The target is the biotin carboxyl carrier protein subunit of acetyl-CoA carboxylase, from Pseudomonadota.

Target sequence: MKSVSIKSEITGTVCSIVAAVGQQVEEDDIIVLIESMKMEIPAQAPCAGIITQILPQEGDLINEDDVIAIIEAP

Starting binder sequence: SSARVRRIKALARELFRYLSTHVRMSDDEYAAFDRLLSKIERIDESSSYSRARRLLRLMARLAAALIEREARRRRAAR

Nothing here was measured: every structure and every effect on binding is a computed prediction.

Q: L58, in the binder's third helix, rests against target E9 and I41. Does the L58Y mutant improve on the starting binder, our first working design?

A: No, it is a predicted step backward, and L58 stays. The mutant cannot be placed on the target with confidence, so its contacts are unknown. The larger, polar-tipped tyrosine probably fits poorly in a space that suits leucine.

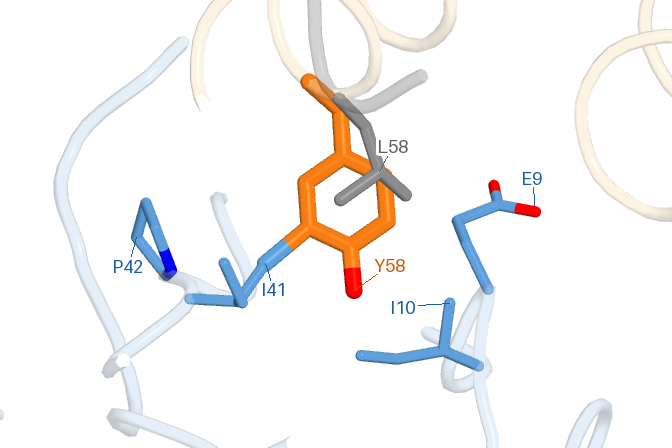
L58Y near target E9, I10, I41 and P42, with the old side chain in gray, the new one in orange and target residues in blue. In every panel, a dashed line is a polar contact in that particular model; only those that persist from model to model count as bonds in the text.

Q: Binder R54, in the third helix, forms salt bridges with target E27 and D28 and lies against target P46. What does R54I do to binding?

A: It impairs predicted binding and is dropped. No reliable bound arrangement emerges. Isoleucine is short and uncharged, so the likely cost is the lost pairing with this acidic target loop.

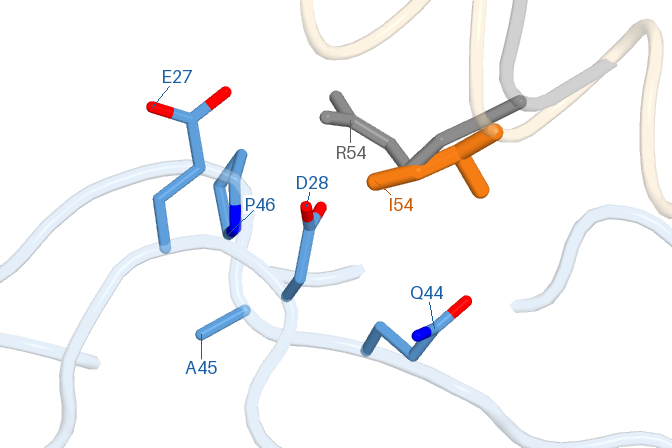
R54I near target E27, D28, Q44, A45 and P46.

Q: Binder R61, further along that helix, hydrogen-bonds to the backbone of target E40. Could R61E boost affinity?

A: No, predicted binding stays about level, and R61 remains. The glutamate loses the hydrogen bond and only grazes target M39. That even a charge reversal is tolerated suggests the bond contributes little.

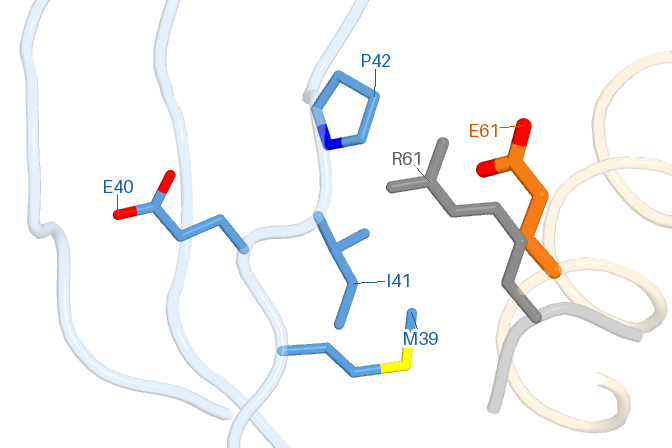
R61E near target M39, E40, I41 and P42.

Q: Binder R51, early in the third helix, makes a salt bridge with target E9. Is there any reason to worry about R51L?

A: Yes, binding is predicted to worsen greatly, so R51 stays. The mutant has no dependable position on the target. Leucine cannot pair with a carboxylate, and that pairing may help hold the helix in place.

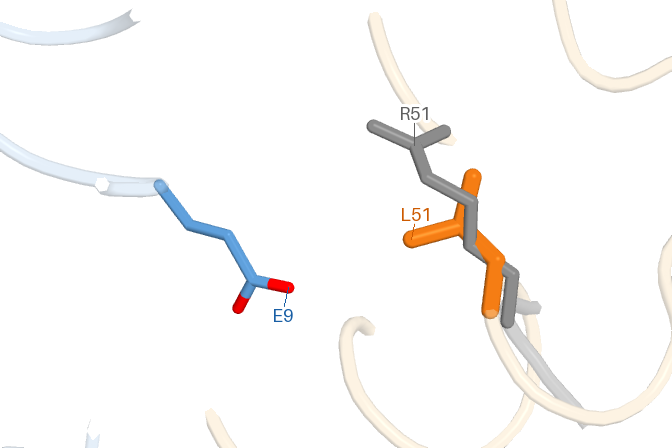
R51L near target E9.

Q: Binder L62, in the third helix, sits against target M37 and I41. What is the verdict on L62I?

A: Favorable: predicted binding improves, and L62I enters the working design. I62 keeps those contacts and adds target M39, while binder R61 loses its hydrogen bond to target E40. Isoleucine matches leucine in size but branches nearer the backbone, a shape that seems to fit this hydrophobic patch better.

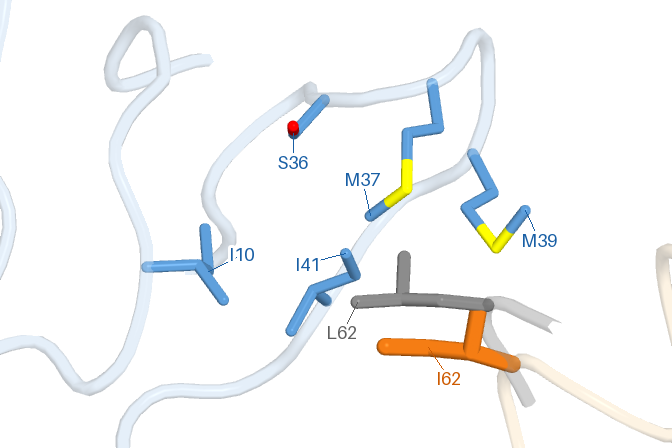
L62I near target I10, S36, M37, M39 and I41.

Q: Binder I62 now touches target M37, M39 and I41. Is I62F an improvement over the working design?

A: No, it is a large step backward in the prediction, and I62 stays. Phenylalanine reaches the same target residues, but binder L58 loses contact with target E9. The bulky ring may disturb neighboring packing, so hydrophobicity alone appears insufficient here.

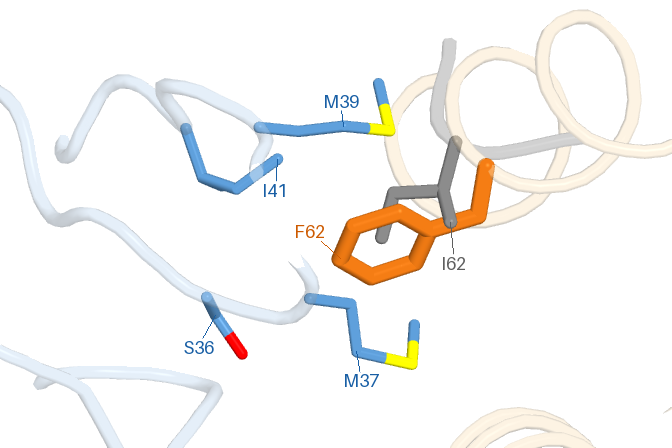
I62F near target S36, M37, M39 and I41.

Q: Binder R54 pairs with target E27 and D28 and touches target P46, while binder I62 covers target M37, M39 and I41. What does R54K+I62A do to binding?

A: It severely impairs predicted binding, and neither edit is kept. The modelled complex is too uncertain to yield contacts. Lysine keeps the charge but lacks arginine's broad hydrogen-bonding group, and alanine gives up most of the hydrophobic surface. Either edit, or both, could be responsible.

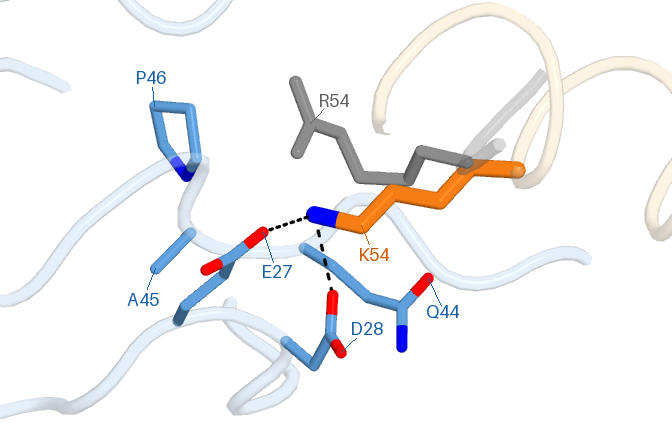
R54K near target E27, D28, Q44, A45 and P46.

Q: In the working design, binder R61 leans on target P42. Could R61I boost affinity?

A: No, binding is expected to stay level, and the edit is set aside. I61 also leans on P42, and binder R54 gains a hydrogen bond to the backbone of target P46. Arginine's carbon chain and isoleucine apparently serve about equally well against the proline.

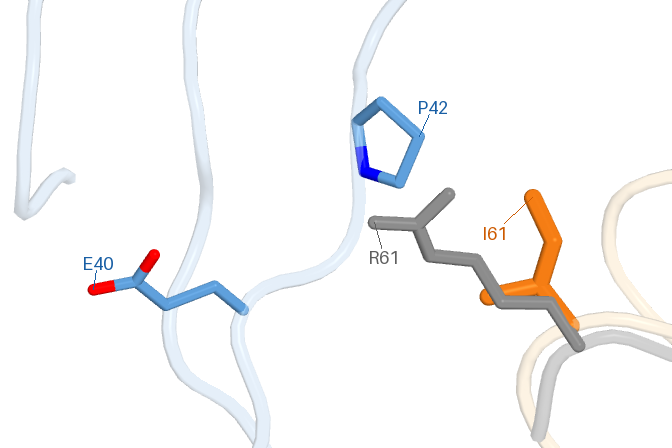
R61I near target E40 and P42.

Q: In the binder's second helix, its own D28 has no lasting target contact, and its A32 touches target M37. Is there any reason to worry about D28E+A32T?

A: No, the pair is predicted to enhance binding, and both edits join the working design. Binder E28 and T32 each lie against target M37. The somewhat larger side chains may enclose that methionine better, though neither edit can be credited alone.

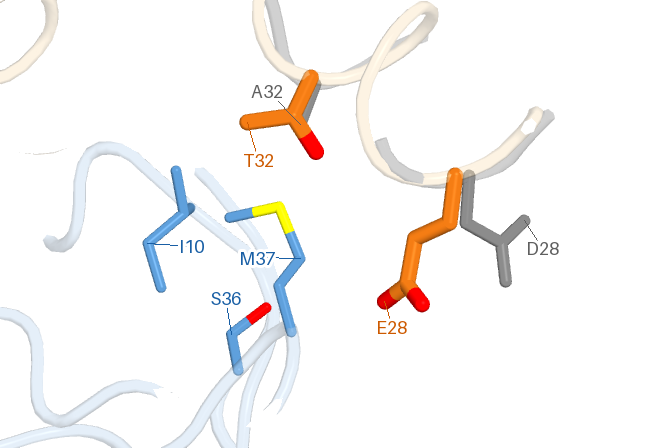
Binder edits D28E+A32T near target I10, S36 and M37.

Q: Binder R57, in the third helix, forms a salt bridge with target D28. What is the verdict on R57G?

A: Favorable: computed binding improves, and G57 is carried forward. Glycine makes no stable target contact, but binder R54 now reaches target Q44, and binder L58 reaches target P42. Removing the long side chain may let its neighbors settle closer, outweighing the lost salt bridge and glycine's usual cost to a helix.

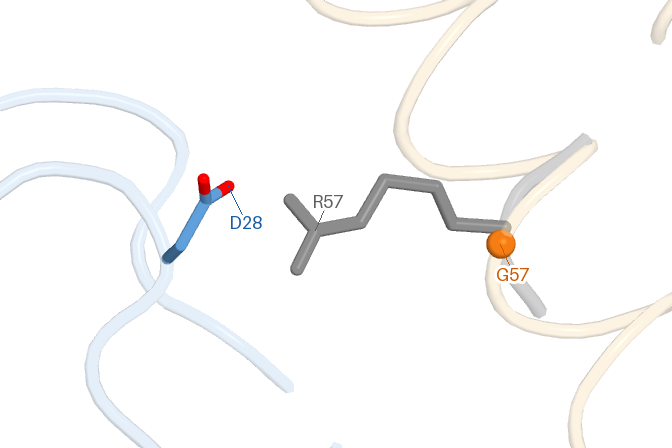
R57G near target D28.

Q: Binder E28 and T32 touch target M37. Binder K39, also in the second helix, forms salt bridges with target E9, E64 and D65, lying against E9 and E64. Is E28D+T32L+K39N an improvement over the working design?

A: No, it is a large predicted step backward and is discarded. Binder D28 and L32 still touch M37, and L32 adds target I10, but N39 has only a hydrogen bond to E64. Binder I62 also loses target M37, and binder A65 and L66 lose target M39. The missing positive charge is a plausible cause, though the other edits may contribute.

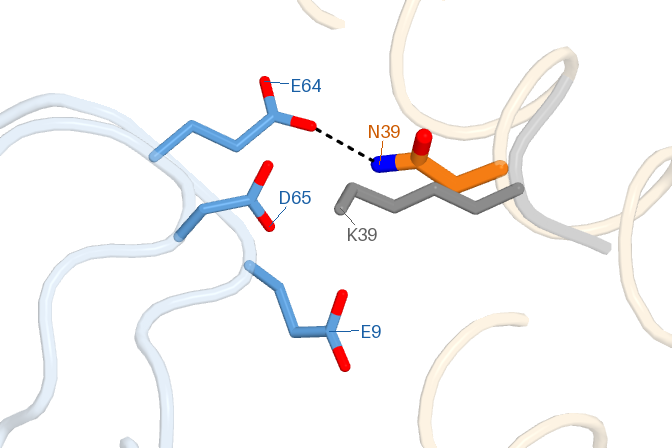
K39N near target E9, E64 and D65.

Q: Binder K9, in the first helix, has no regular contact with the target. What does K9R do to binding?

A: It leaves predicted binding essentially unchanged and is not adopted. Arginine makes no lasting contact either, and keeping the same charge away from the interface presumably alters little.

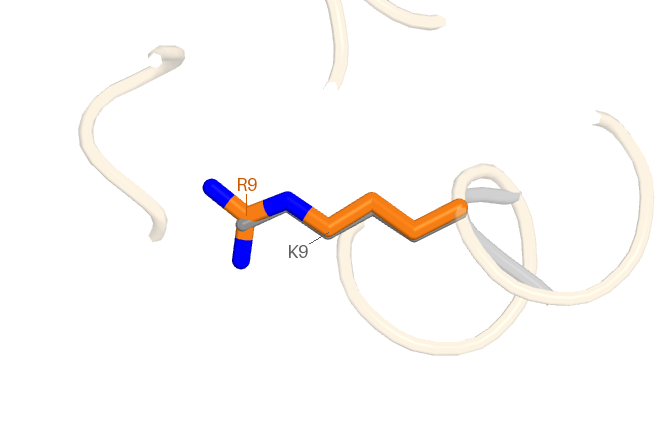
K9R, with no target residue close enough to draw.

Q: Binder K39 pairs with target E9, E64 and D65, and binder S50, early in the third helix, hydrogen-bonds to target E27. Could K39D+S50R boost affinity?

A: No, predicted binding falls sharply, and both edits are dropped. No trustworthy placement is found for this mutant. Aspartate would probably be repelled by the acidic cluster that lysine attracts, although the effect of S50R cannot be separated out.

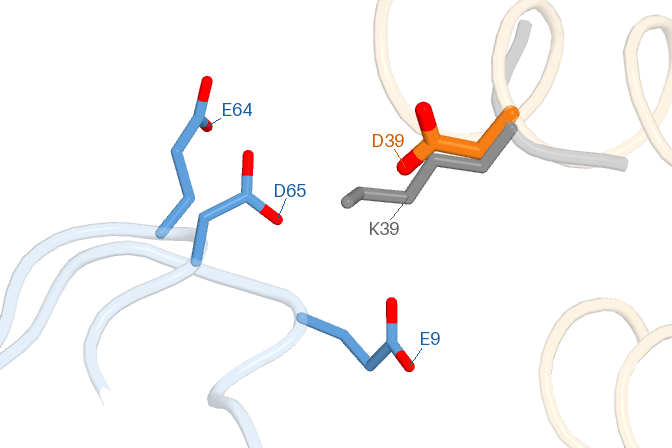
K39D near target E9, E64 and D65.

Q: Binder T21, in the first helix, has no lasting target contact. Binder S50 hydrogen-bonds to target E27, and binder R61 rests on target P42. Is there any reason to worry about T21E+S50G+R61I?

A: No, binding is predicted to strengthen, and this mutant becomes the working design. E21 stays off the interface, G50 only brushes E27, and I61 keeps the P42 contact. Binder R54 now also presses against target D28, perhaps reflecting a closer fit at the acidic loop. R61I alone was neutral in an earlier design, so the gain may come from the other edits or from the combination.

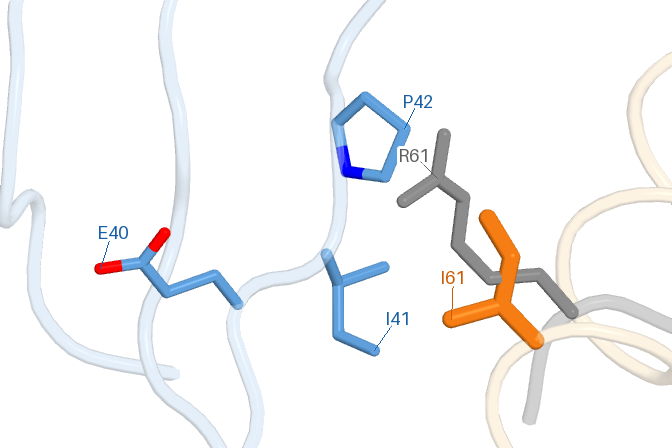
R61I near target E40, I41 and P42.

Q: Binder A65, in the third helix, touches target M39. What is the verdict on A65H?

A: Neutral: predicted binding is about the same, and A65 stays. Histidine touches M39 too, but binder L66 no longer does. The larger side chain may simply take over its neighbor's share of the methionine.

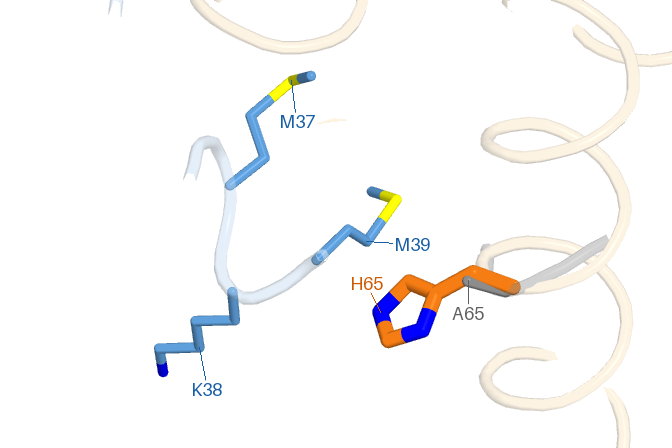
A65H near target M37, K38 and M39.

Q: Binder L36, in the second helix, only skims target E9 and I10. Is L36Y an improvement over the working design?

A: No, the prediction is a large step backward, so L36 stays. Tyrosine skims the same residues, while binder E29 loses target M37 and binder K39 no longer lies snugly against target E9. The ring may shift the helix, which would explain how a position with so little direct contact can matter.

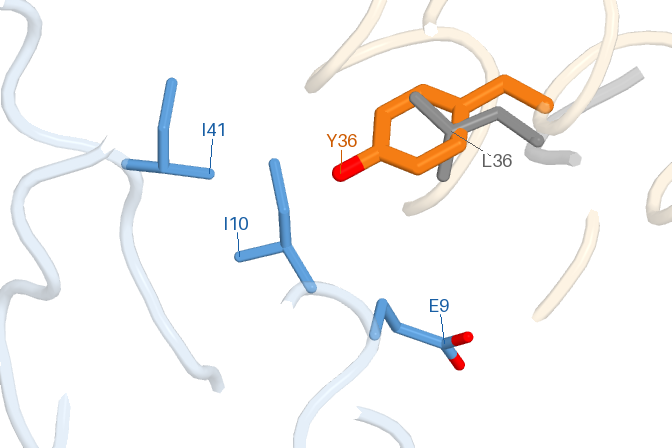
L36Y near target E9, I10 and I41.

Q: Binder I43 lies in a loop and has no persistent target contact. What does I43V do to binding?

A: It leaves computed binding about unchanged, and I43 is retained. Valine also stays off the interface, where trimming a single carbon probably has little effect.

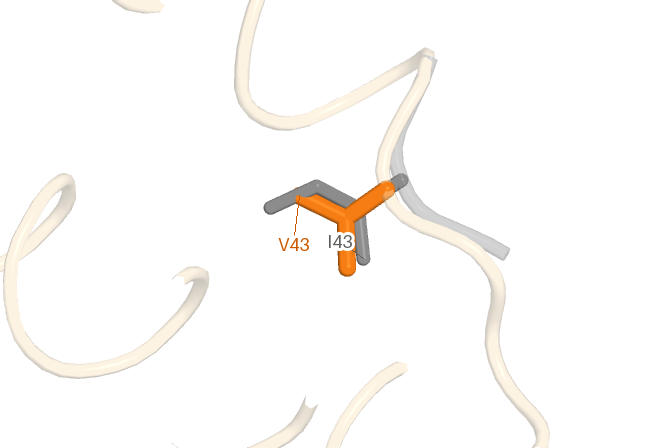
I43V, with no target residue close enough to draw.

Q: Binder E14, in the first helix, makes no sustained contact with the target. Could E14R boost affinity?

A: No, binding is expected to stay level, and E14 remains. Arginine finds no steady partner on the target. Positive charge seems to offer little when placed away from the acidic loops.

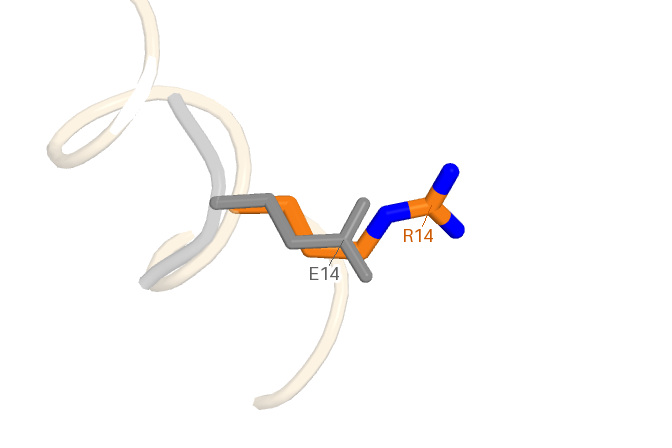
E14R, with no target residue close enough to draw.

Q: Binder S38, in the second helix, has no lasting target contact, and binder A65 touches target M39. Is there any reason to worry about S38A+A65H?

A: No, the pair seems to leave predicted binding alone, and neither edit is kept. A38 makes no stable contact, and H65 again touches M39 while binder L66 loses it. Binder K39 also loses its close packing against target E9, though not the salt bridge. As A65H alone was neutral, S38A probably matters little.

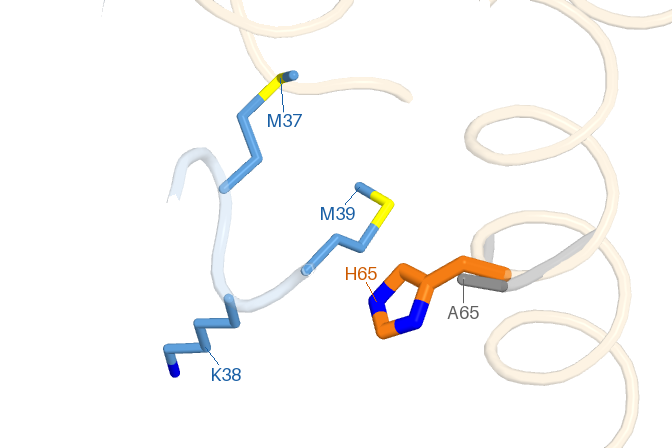
A65H near target M37, K38 and M39.

The best design carries T21E+D28E+A32T+S50G+R57G+R61I+L62I. It is predicted to bind far better than the starting binder, and its interface is modelled with confidence.

Final binder sequence: SSARVRRIKALARELFRYLSEHVRMSDEEYATFDRLLSKIERIDESSSYGRARRLLGLMAIIAAALIEREARRRRAAR

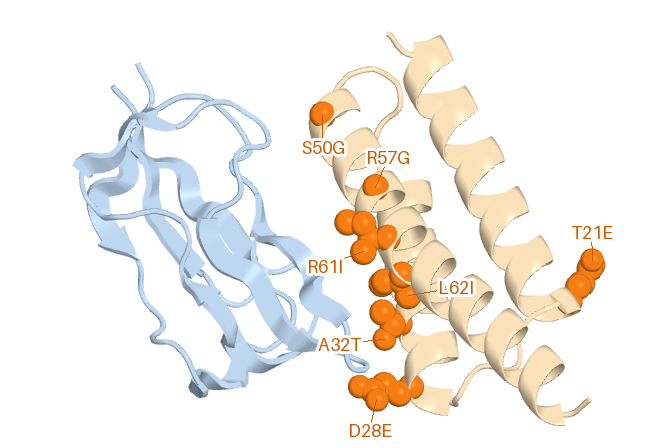
The whole final complex, with the target in pale blue, the binder in pale orange and side chains that differ from the start as orange spheres.

The predictions favor a binder that meets this target's acidic loops with well-placed positive side chains. Binder K39 pairs with target E9, E64 and D65, binder R35 with target E64, binder R51 with target E9, and binder R53 and R54 with target E27 and D28. The evidence is clearest for R51 and R54, where single hydrophobic replacements hurt. The case for K39 rests on combined edits. Not every salt bridge is needed, since glycine does better than arginine at binder position 57.

Against target M37, M39, I41 and P42, the predictions favor moderately sized aliphatic side chains, especially leucine at binder position 58 and isoleucine at 62. Binder E28, E29 and T32 flank target M37, and binder A65 and L66 cover target M39. Binder position 61 accepts varied chemistry, and 65 tolerates histidine.

They argue against aromatic rings at binder positions 36, 58 and 62, and against removing the positive charge at 51, 54 and probably 39. Lone edits away from the interface, at binder positions 9, 14 and 43, bring no predicted gain.